Client: The target is protoporphyrinogen oxidase from Acholeplasma: MSHYFINDPNLKSQERVYHINFANQPFEFTTDKGVFSQDGLDFGSELLLKEVQIKPETKTLLDVGCGVGVLGIILKKLNPGLEVTMSDVNLRALSLAKKNAQKNQIDAKIIESNLYEHIDDKFDLIISNPPIRAGKKIIYTLYSDAIKHLNAGGELWIVVRKQQGAKSTIEFLKTRYDQVDVVARDKGFYIIKSKKN

The starting nanobody, numbered sequentially, is: QVQLQESGGGSVQAGGSLRLSCVASGSILSIFFFDWYRQAPGKQRELVAGITERGKAEYGDFVKGRFTISRDNAKNTVYLQMDSLKPEDTAVYYCAAEALTRSLKFGEYWGHGTQVTVSS

Structure prediction before any mutation:
Amino acid sequence: MSHYFINDPNLKSQERVYHINFANQPFEFTTDKGVFSQDGLDFGSELLLKEVQIKPETKTLLDVGCGVGVLGIILKKLNPGLEVTMSDVNLRALSLAKKNAQKNQIDAKIIESNLYEHIDDKFDLIISNPPIRAGKKIIYTLYSDAIKHLNAGGELWIVVRKQQGAKSTIEFLKTRYDQVDVVARDKGFYIIKSKKN
Amino acid sequence: QVQLQESGGGSVQAGGSLRLSCVASGSILSIFFFDWYRQAPGKQRELVAGITERGKAEYGDFVKGRFTISRDNAKNTVYLQMDSLKPEDTAVYYCAAEALTRSLKFGEYWGHGTQVTVSS
Repeated sequence: MSHYFINDPNLKSQERVYHINFANQPFEFTTDKGVFSQDGLDFGSELLLKEVQIKPETKTLLDVGCGVGVLGIILKKLNPGLEVTMSDVNLRALSLAKKNAQKNQIDAKIIESNLYEHIDDKFDLIISNPPIRAGKKIIYTLYSDAIKHLNAGGELWIVVRKQQGAKSTIEFLKTRYDQVDVVARDKGFYIIKSKKN
Repeated sequence: QVQLQESGGGSVQAGGSLRLSCVASGSILSIFFFDWYRQAPGKQRELVAGITERGKAEYGDFVKGRFTISRDNAKNTVYLQMDSLKPEDTAVYYCAAEALTRSLKFGEYWGHGTQVTVSS
């Protein structure tokens, strides 16, 4: 398993299918064993899905760093009126996100973008569970530049591990957003909401 | 920079009630979580109840609907209403908070505890 994260040309055809049950609904996802985890819905993403609030007035959502689309696809399926955009820099991940959207019978806009480089729209809600391996500079840029892509009253929702910089993340977000709320904690994960006024 | 002060502890007969209070003071911008913990002699400290800034509460399994946590954000105060008390609820009860100071520092703060004694 760990050797699949080494640059190996022989890894390209190792797709895996897994299933998620969330909110009493089944979902099916295809991933690539050489690119992503084999464990399905990670706890941080599950907690983010449980805690995020989709209000009646929330019309648009961006899932930035979407990977194979788990967060964006589940939220779209549970909220059919929501306009969902999913973005990532990884073209292989986006190819899988397109397959997964079709498999789960949802329509979403899927964009190649390094952070917000090709994102022209503003959103009521931006969500992200970025991998720690992306590095603090990139992750903090993701958080701060979200401000430019939030509608008035819009919110950024993220998940961060306590042991992986939740303290410094909360402190940083408060320097950029008018409201920062830690809305949940569970098993060392914090769900953090930041609001543009 | 944040100080927590508990009150409301004491002795009560089994089946009785007590209301604990905890006031946070100091250079506070936000208190994201208030918690009540308890520790009986020779036992590990355990979560009794926690409450978010928005009022979402959680409880330890042993509470079984007997205790209610609430908070008053204007007063930086958390409460624990304890009903149907049992001798096994005898412990020191601690207030804790996870808070952001006005200097934008996030931290965990603890009170000194208040004794609750329930006699049979």

Consultant: All structures and binding effects here are computed, and none are measured.

Client: What does K56Y with K105N do?

Consultant: This mutant is predicted to bind more weakly than the start. In CDR2, Lys56 gives up its salt bridge to target Glu51, and tyrosine finds no lasting partner. Asn105 in CDR3 gains a hydrogen bond to target Lys167, which may not repay the lost charge pair.

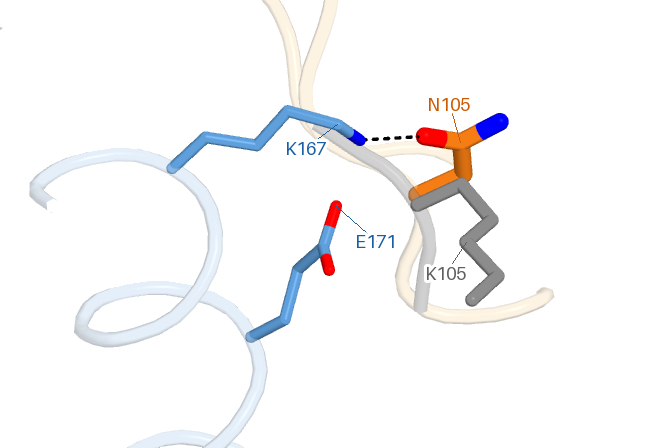
K105N near target Lys167 and Glu171, with the old side chain gray, the new one orange and target residues blue. Here and below, any dashes link polar atoms that lie close in one sampled model; the discussion ignores those that don't recur across predictions.

Client: And K56V with F106L?

Consultant: Predicted binding is far weaker, and the complex cannot be placed reliably. Valine cannot form the Glu51 salt bridge, while leucine removes a CDR3 ring that lies against the target helix at Lys167, Ile170 and Glu171. Either loss could be responsible.

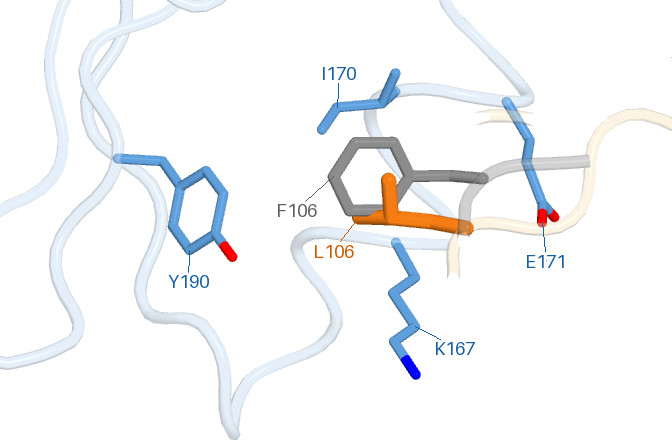
F106L with target Lys167, Ile170, Glu171 and Tyr190.

Client: What about L100I in CDR3?

Consultant: It is predicted to bind about as tightly as the start, which remains the current lead. Both side chains rest against target Lys174, so their different branching seems to matter little.

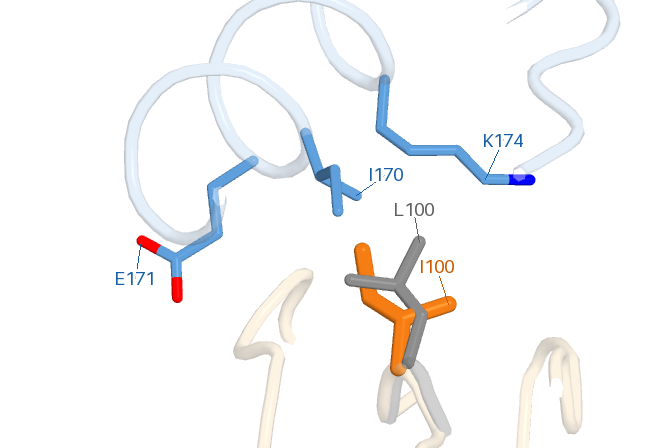
L100I with target Ile170, Glu171 and Lys174.

Client: How does F33P fare?

Consultant: It is predicted to bind much more weakly, with no dependable binding arrangement. Phe33 in CDR1 covers Val182, Ala184 and Arg185 on a target strand. Proline offers less surface and may distort the binder's backbone.

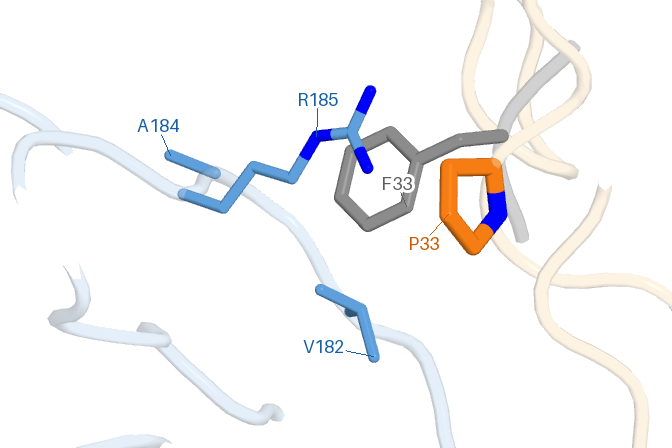
F33P with target Val182, Ala184 and Arg185.

Client: Suppose L29Q is combined with F33L?

Consultant: Predicted binding is essentially unchanged, and neither is kept. Gln29 in CDR1 loses leucine's contact with target Lys174. Leu33 still meets target Val182 and Arg185, trading Ala184 for Tyr190. A smaller hydrophobic side chain apparently serves here, at least in this pairing.

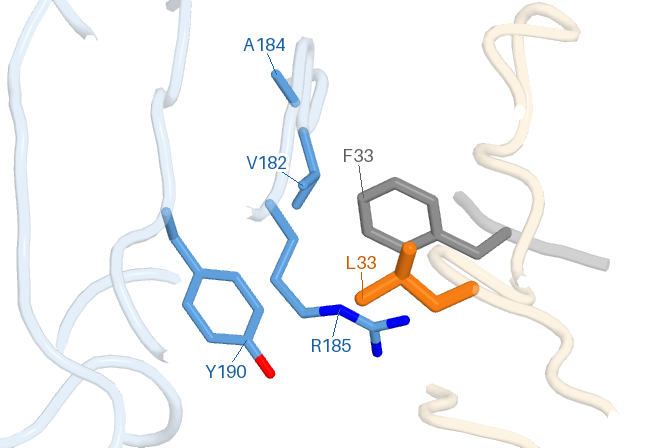
F33L with target Val182, Ala184, Arg185 and Tyr190.

Client: What happens with L29Y?

Consultant: The mutant is predicted to bind more tightly and becomes the current lead. Tyrosine preserves the packing against target Lys174 and adds a hydrogen bond to the backbone of target Val180, a plausible source of the gain. Nearby, binder Phe32 shifts from target Ile170 to Val180, and binder Leu100 picks up Ile170.

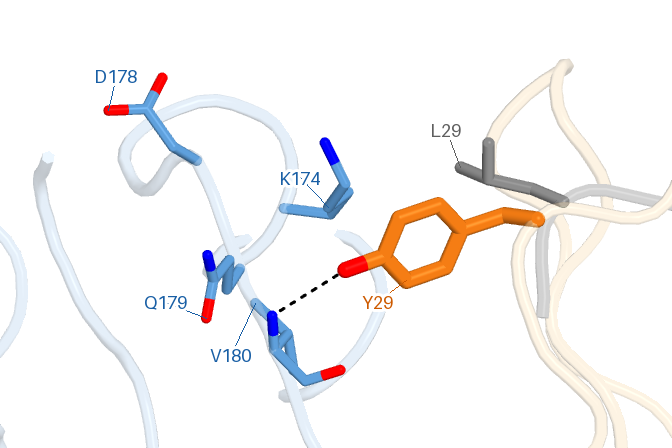
L29Y with target Lys174, Asp178, Gln179 and Val180.

Client: And F33W on that background?

Consultant: It is predicted to bind far more weakly. Tryptophan retains phenylalanine's partners and even hydrogen-bonds to the backbone of target Val182. However, binder Tyr29 loses its bond to Val180, and the recent Phe32 and Leu100 contacts disappear. The larger ring may push its neighbors out of position.

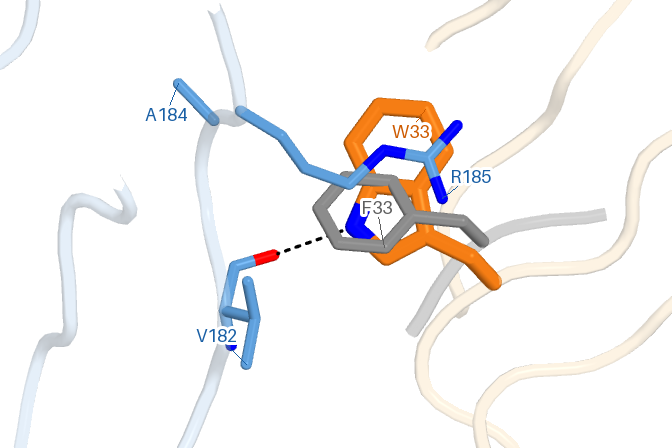
F33W with target Val182, Ala184 and Arg185.

Client: What does Y29P give?

Consultant: Much weaker binding is predicted. Proline keeps neither the Lys174 packing nor the Val180 hydrogen bond, and binder Phe32, Leu100 and Phe106 each lose some packing. Since glutamine was tolerated here alongside F33L, proline's backbone constraint probably adds to the cost.

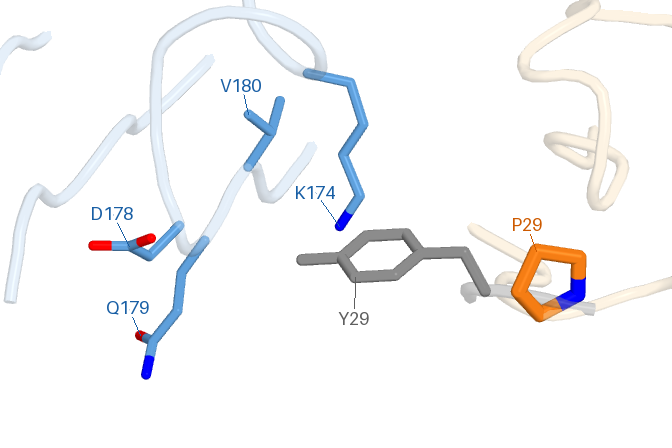
Y29P with target Lys174, Asp178, Gln179 and Val180.

Client: How about L104G with K105R?

Consultant: This CDR3 pair is predicted to bind more tightly, so both join Tyr29 in the current lead. The contacts do not explain why. Gly104 only grazes the helix where leucine leaned on target Lys174. Lys105 merely brushed target Glu171, and Arg105 sits near the like charge of target Lys167. Glycine might relax the loop, but neither replacement can be credited separately.

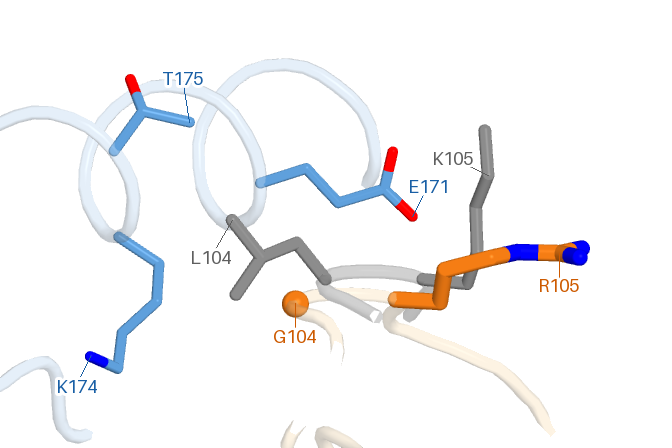
L104G and K105R with target Glu171, Lys174 and Thr175.

Client: Does R102L change anything?

Consultant: Predicted binding stays about level with the current lead, which stands. Neither arginine nor leucine makes lasting contact with the target from this CDR3 position.

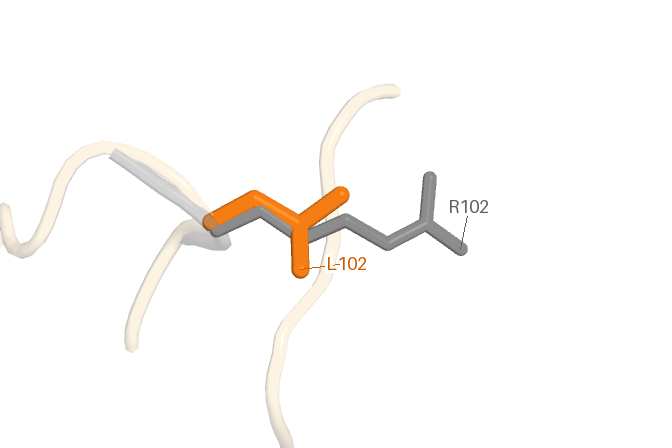
R102L, with no target residue close enough to be drawn.

Client: What about F33Y?

Consultant: It is predicted to bind far more weakly. Tyrosine hydrogen-bonds to the backbone of target Arg185 but leaves Val182, while binder Phe106 loses target Tyr190. As with tryptophan, a new hydrogen bond seems poor compensation for fitting a larger, more polar ring here.

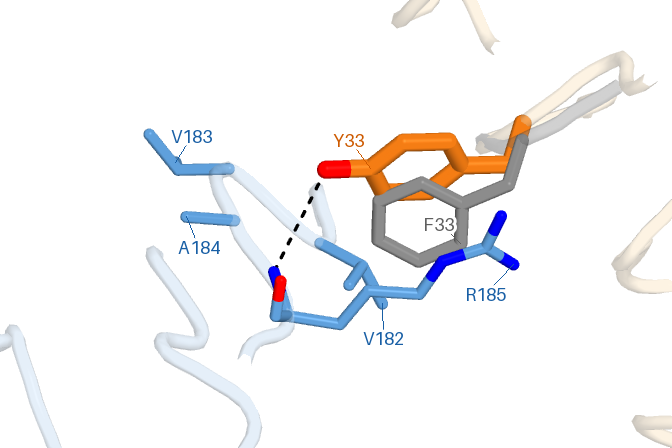
F33Y with target Val182, Val183, Ala184 and Arg185.

Client: And I51D with R54L, in CDR2?

Consultant: The prediction is weaker binding. In the current lead, binder Arg54 forms a salt bridge with target Glu51, whereas leucine just brushes target Val183. Binder Ile51 only skims target Arg185, and aspartate finds no partner. Binder Glu58 also loses its salt bridge to Arg185, so lost charge pairs are a likely cause.

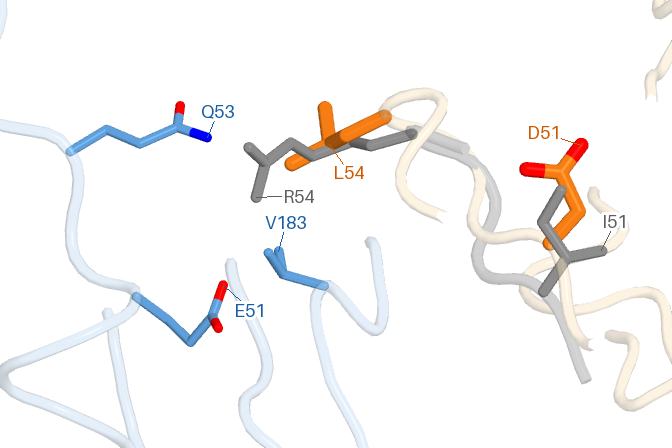
I51D and R54L with target Glu51, Gln53 and Val183.

Client: What if Y29K accompanies F33Y?

Consultant: That mutant is predicted to bind much more weakly. Lys29 still lies against target Lys174, but brings a like charge and lacks the Val180 hydrogen bond. Tyr33 again bonds to the Arg185 backbone. F33Y alone was already very costly, so lysine's share is unclear.

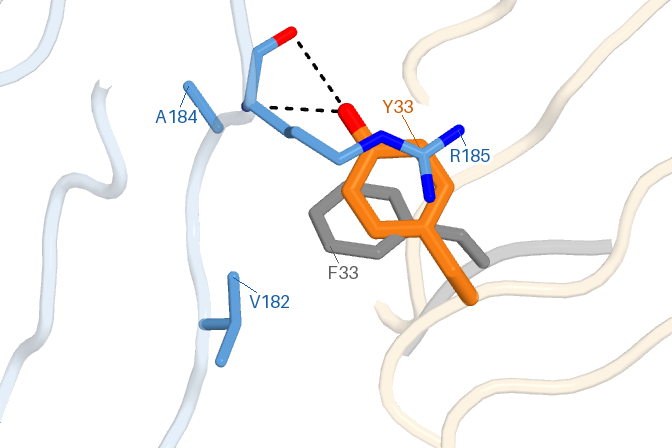
F33Y with target Val182, Ala184 and Arg185.

Client: How does Y29L with E53S compare?

Consultant: It is predicted to bind much like the current lead and is not carried forward. Leu29 keeps the Lys174 packing without the Val180 hydrogen bond. Ser53 in CDR2 makes no stable contact, but removes a negative charge near target Asp181. That loss and that relief may cancel.

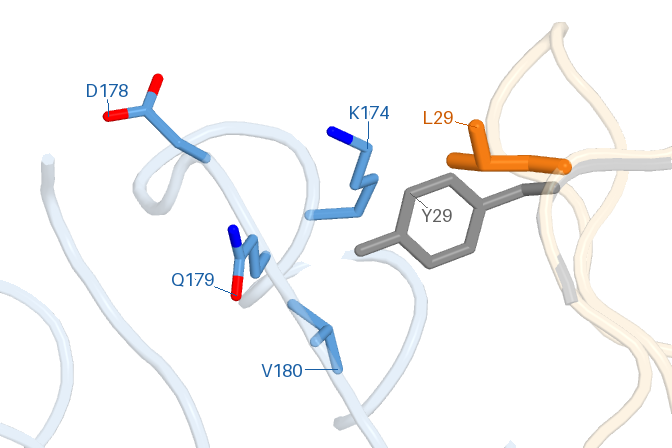
Y29L with target Lys174, Asp178, Gln179 and Val180.

Client: And S30K with E53R?

Consultant: Tighter binding is predicted, and both are kept. Ser30 in CDR1 had no steady partner, whereas Lys30 lies against target Asp181 and forms a salt bridge with it. Arg53 hardly reaches Asp181, but replaces a glutamate that probably repelled it. Binder Phe33 also gains target Val183. Both replacements suit this acidic spot, though their contributions cannot be separated.

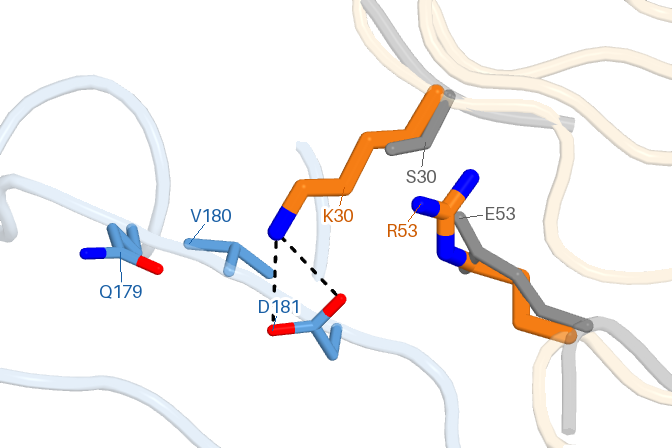
S30K and E53R with target Gln179, Val180 and Asp181.

Client: Which design is best overall?

Consultant: The one carrying L29Y, S30K, E53R, L104G and K105R, which is predicted to bind far more tightly than the start: QVQLQESGGGSVQAGGSLRLSCVASGSIYKIFFFDWYRQAPGKQRELVAGITRRGKAEYGDFVKGRFTISRDNAKNTVYLQMDSLKPEDTAVYYCAAEALTRSGRFGEYWGHGTQVTVSS

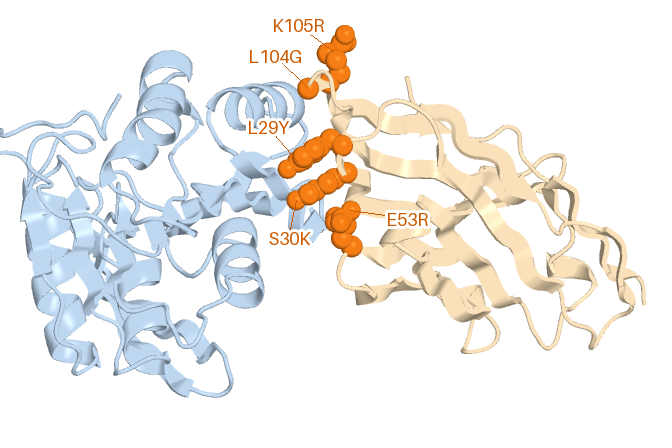
The whole final complex, with the target pale blue, the binder pale orange and side chains that differ from the start as orange spheres.

Client: So what does this target want from a binder?

Consultant: The predictions favor hydrophobic packing across a target strand and helix, surrounded by complementary charges. On the binder, Phe32 and Phe33 cover the strand from Val180 to Arg185, while Leu100 and Phe106 cover the helix around Ile170, with isoleucine also acceptable at 100. Tyr29 links the two, resting on target Lys174 and bonding to the Val180 backbone.

They also favor positive side chains at binder positions 30 and 53 near target Asp181, and at 54 and 56 facing target Glu51. In the final model, Arg105, introduced with Gly104, pairs with target Glu171. Binder Asp35 and Glu98 meet target Arg185, and Glu98 also meets Lys162, although neither was varied.

The modelled results argue against proline at 29 or 33, tyrosine or tryptophan at 33, and combinations that strip away the charges facing target Glu51.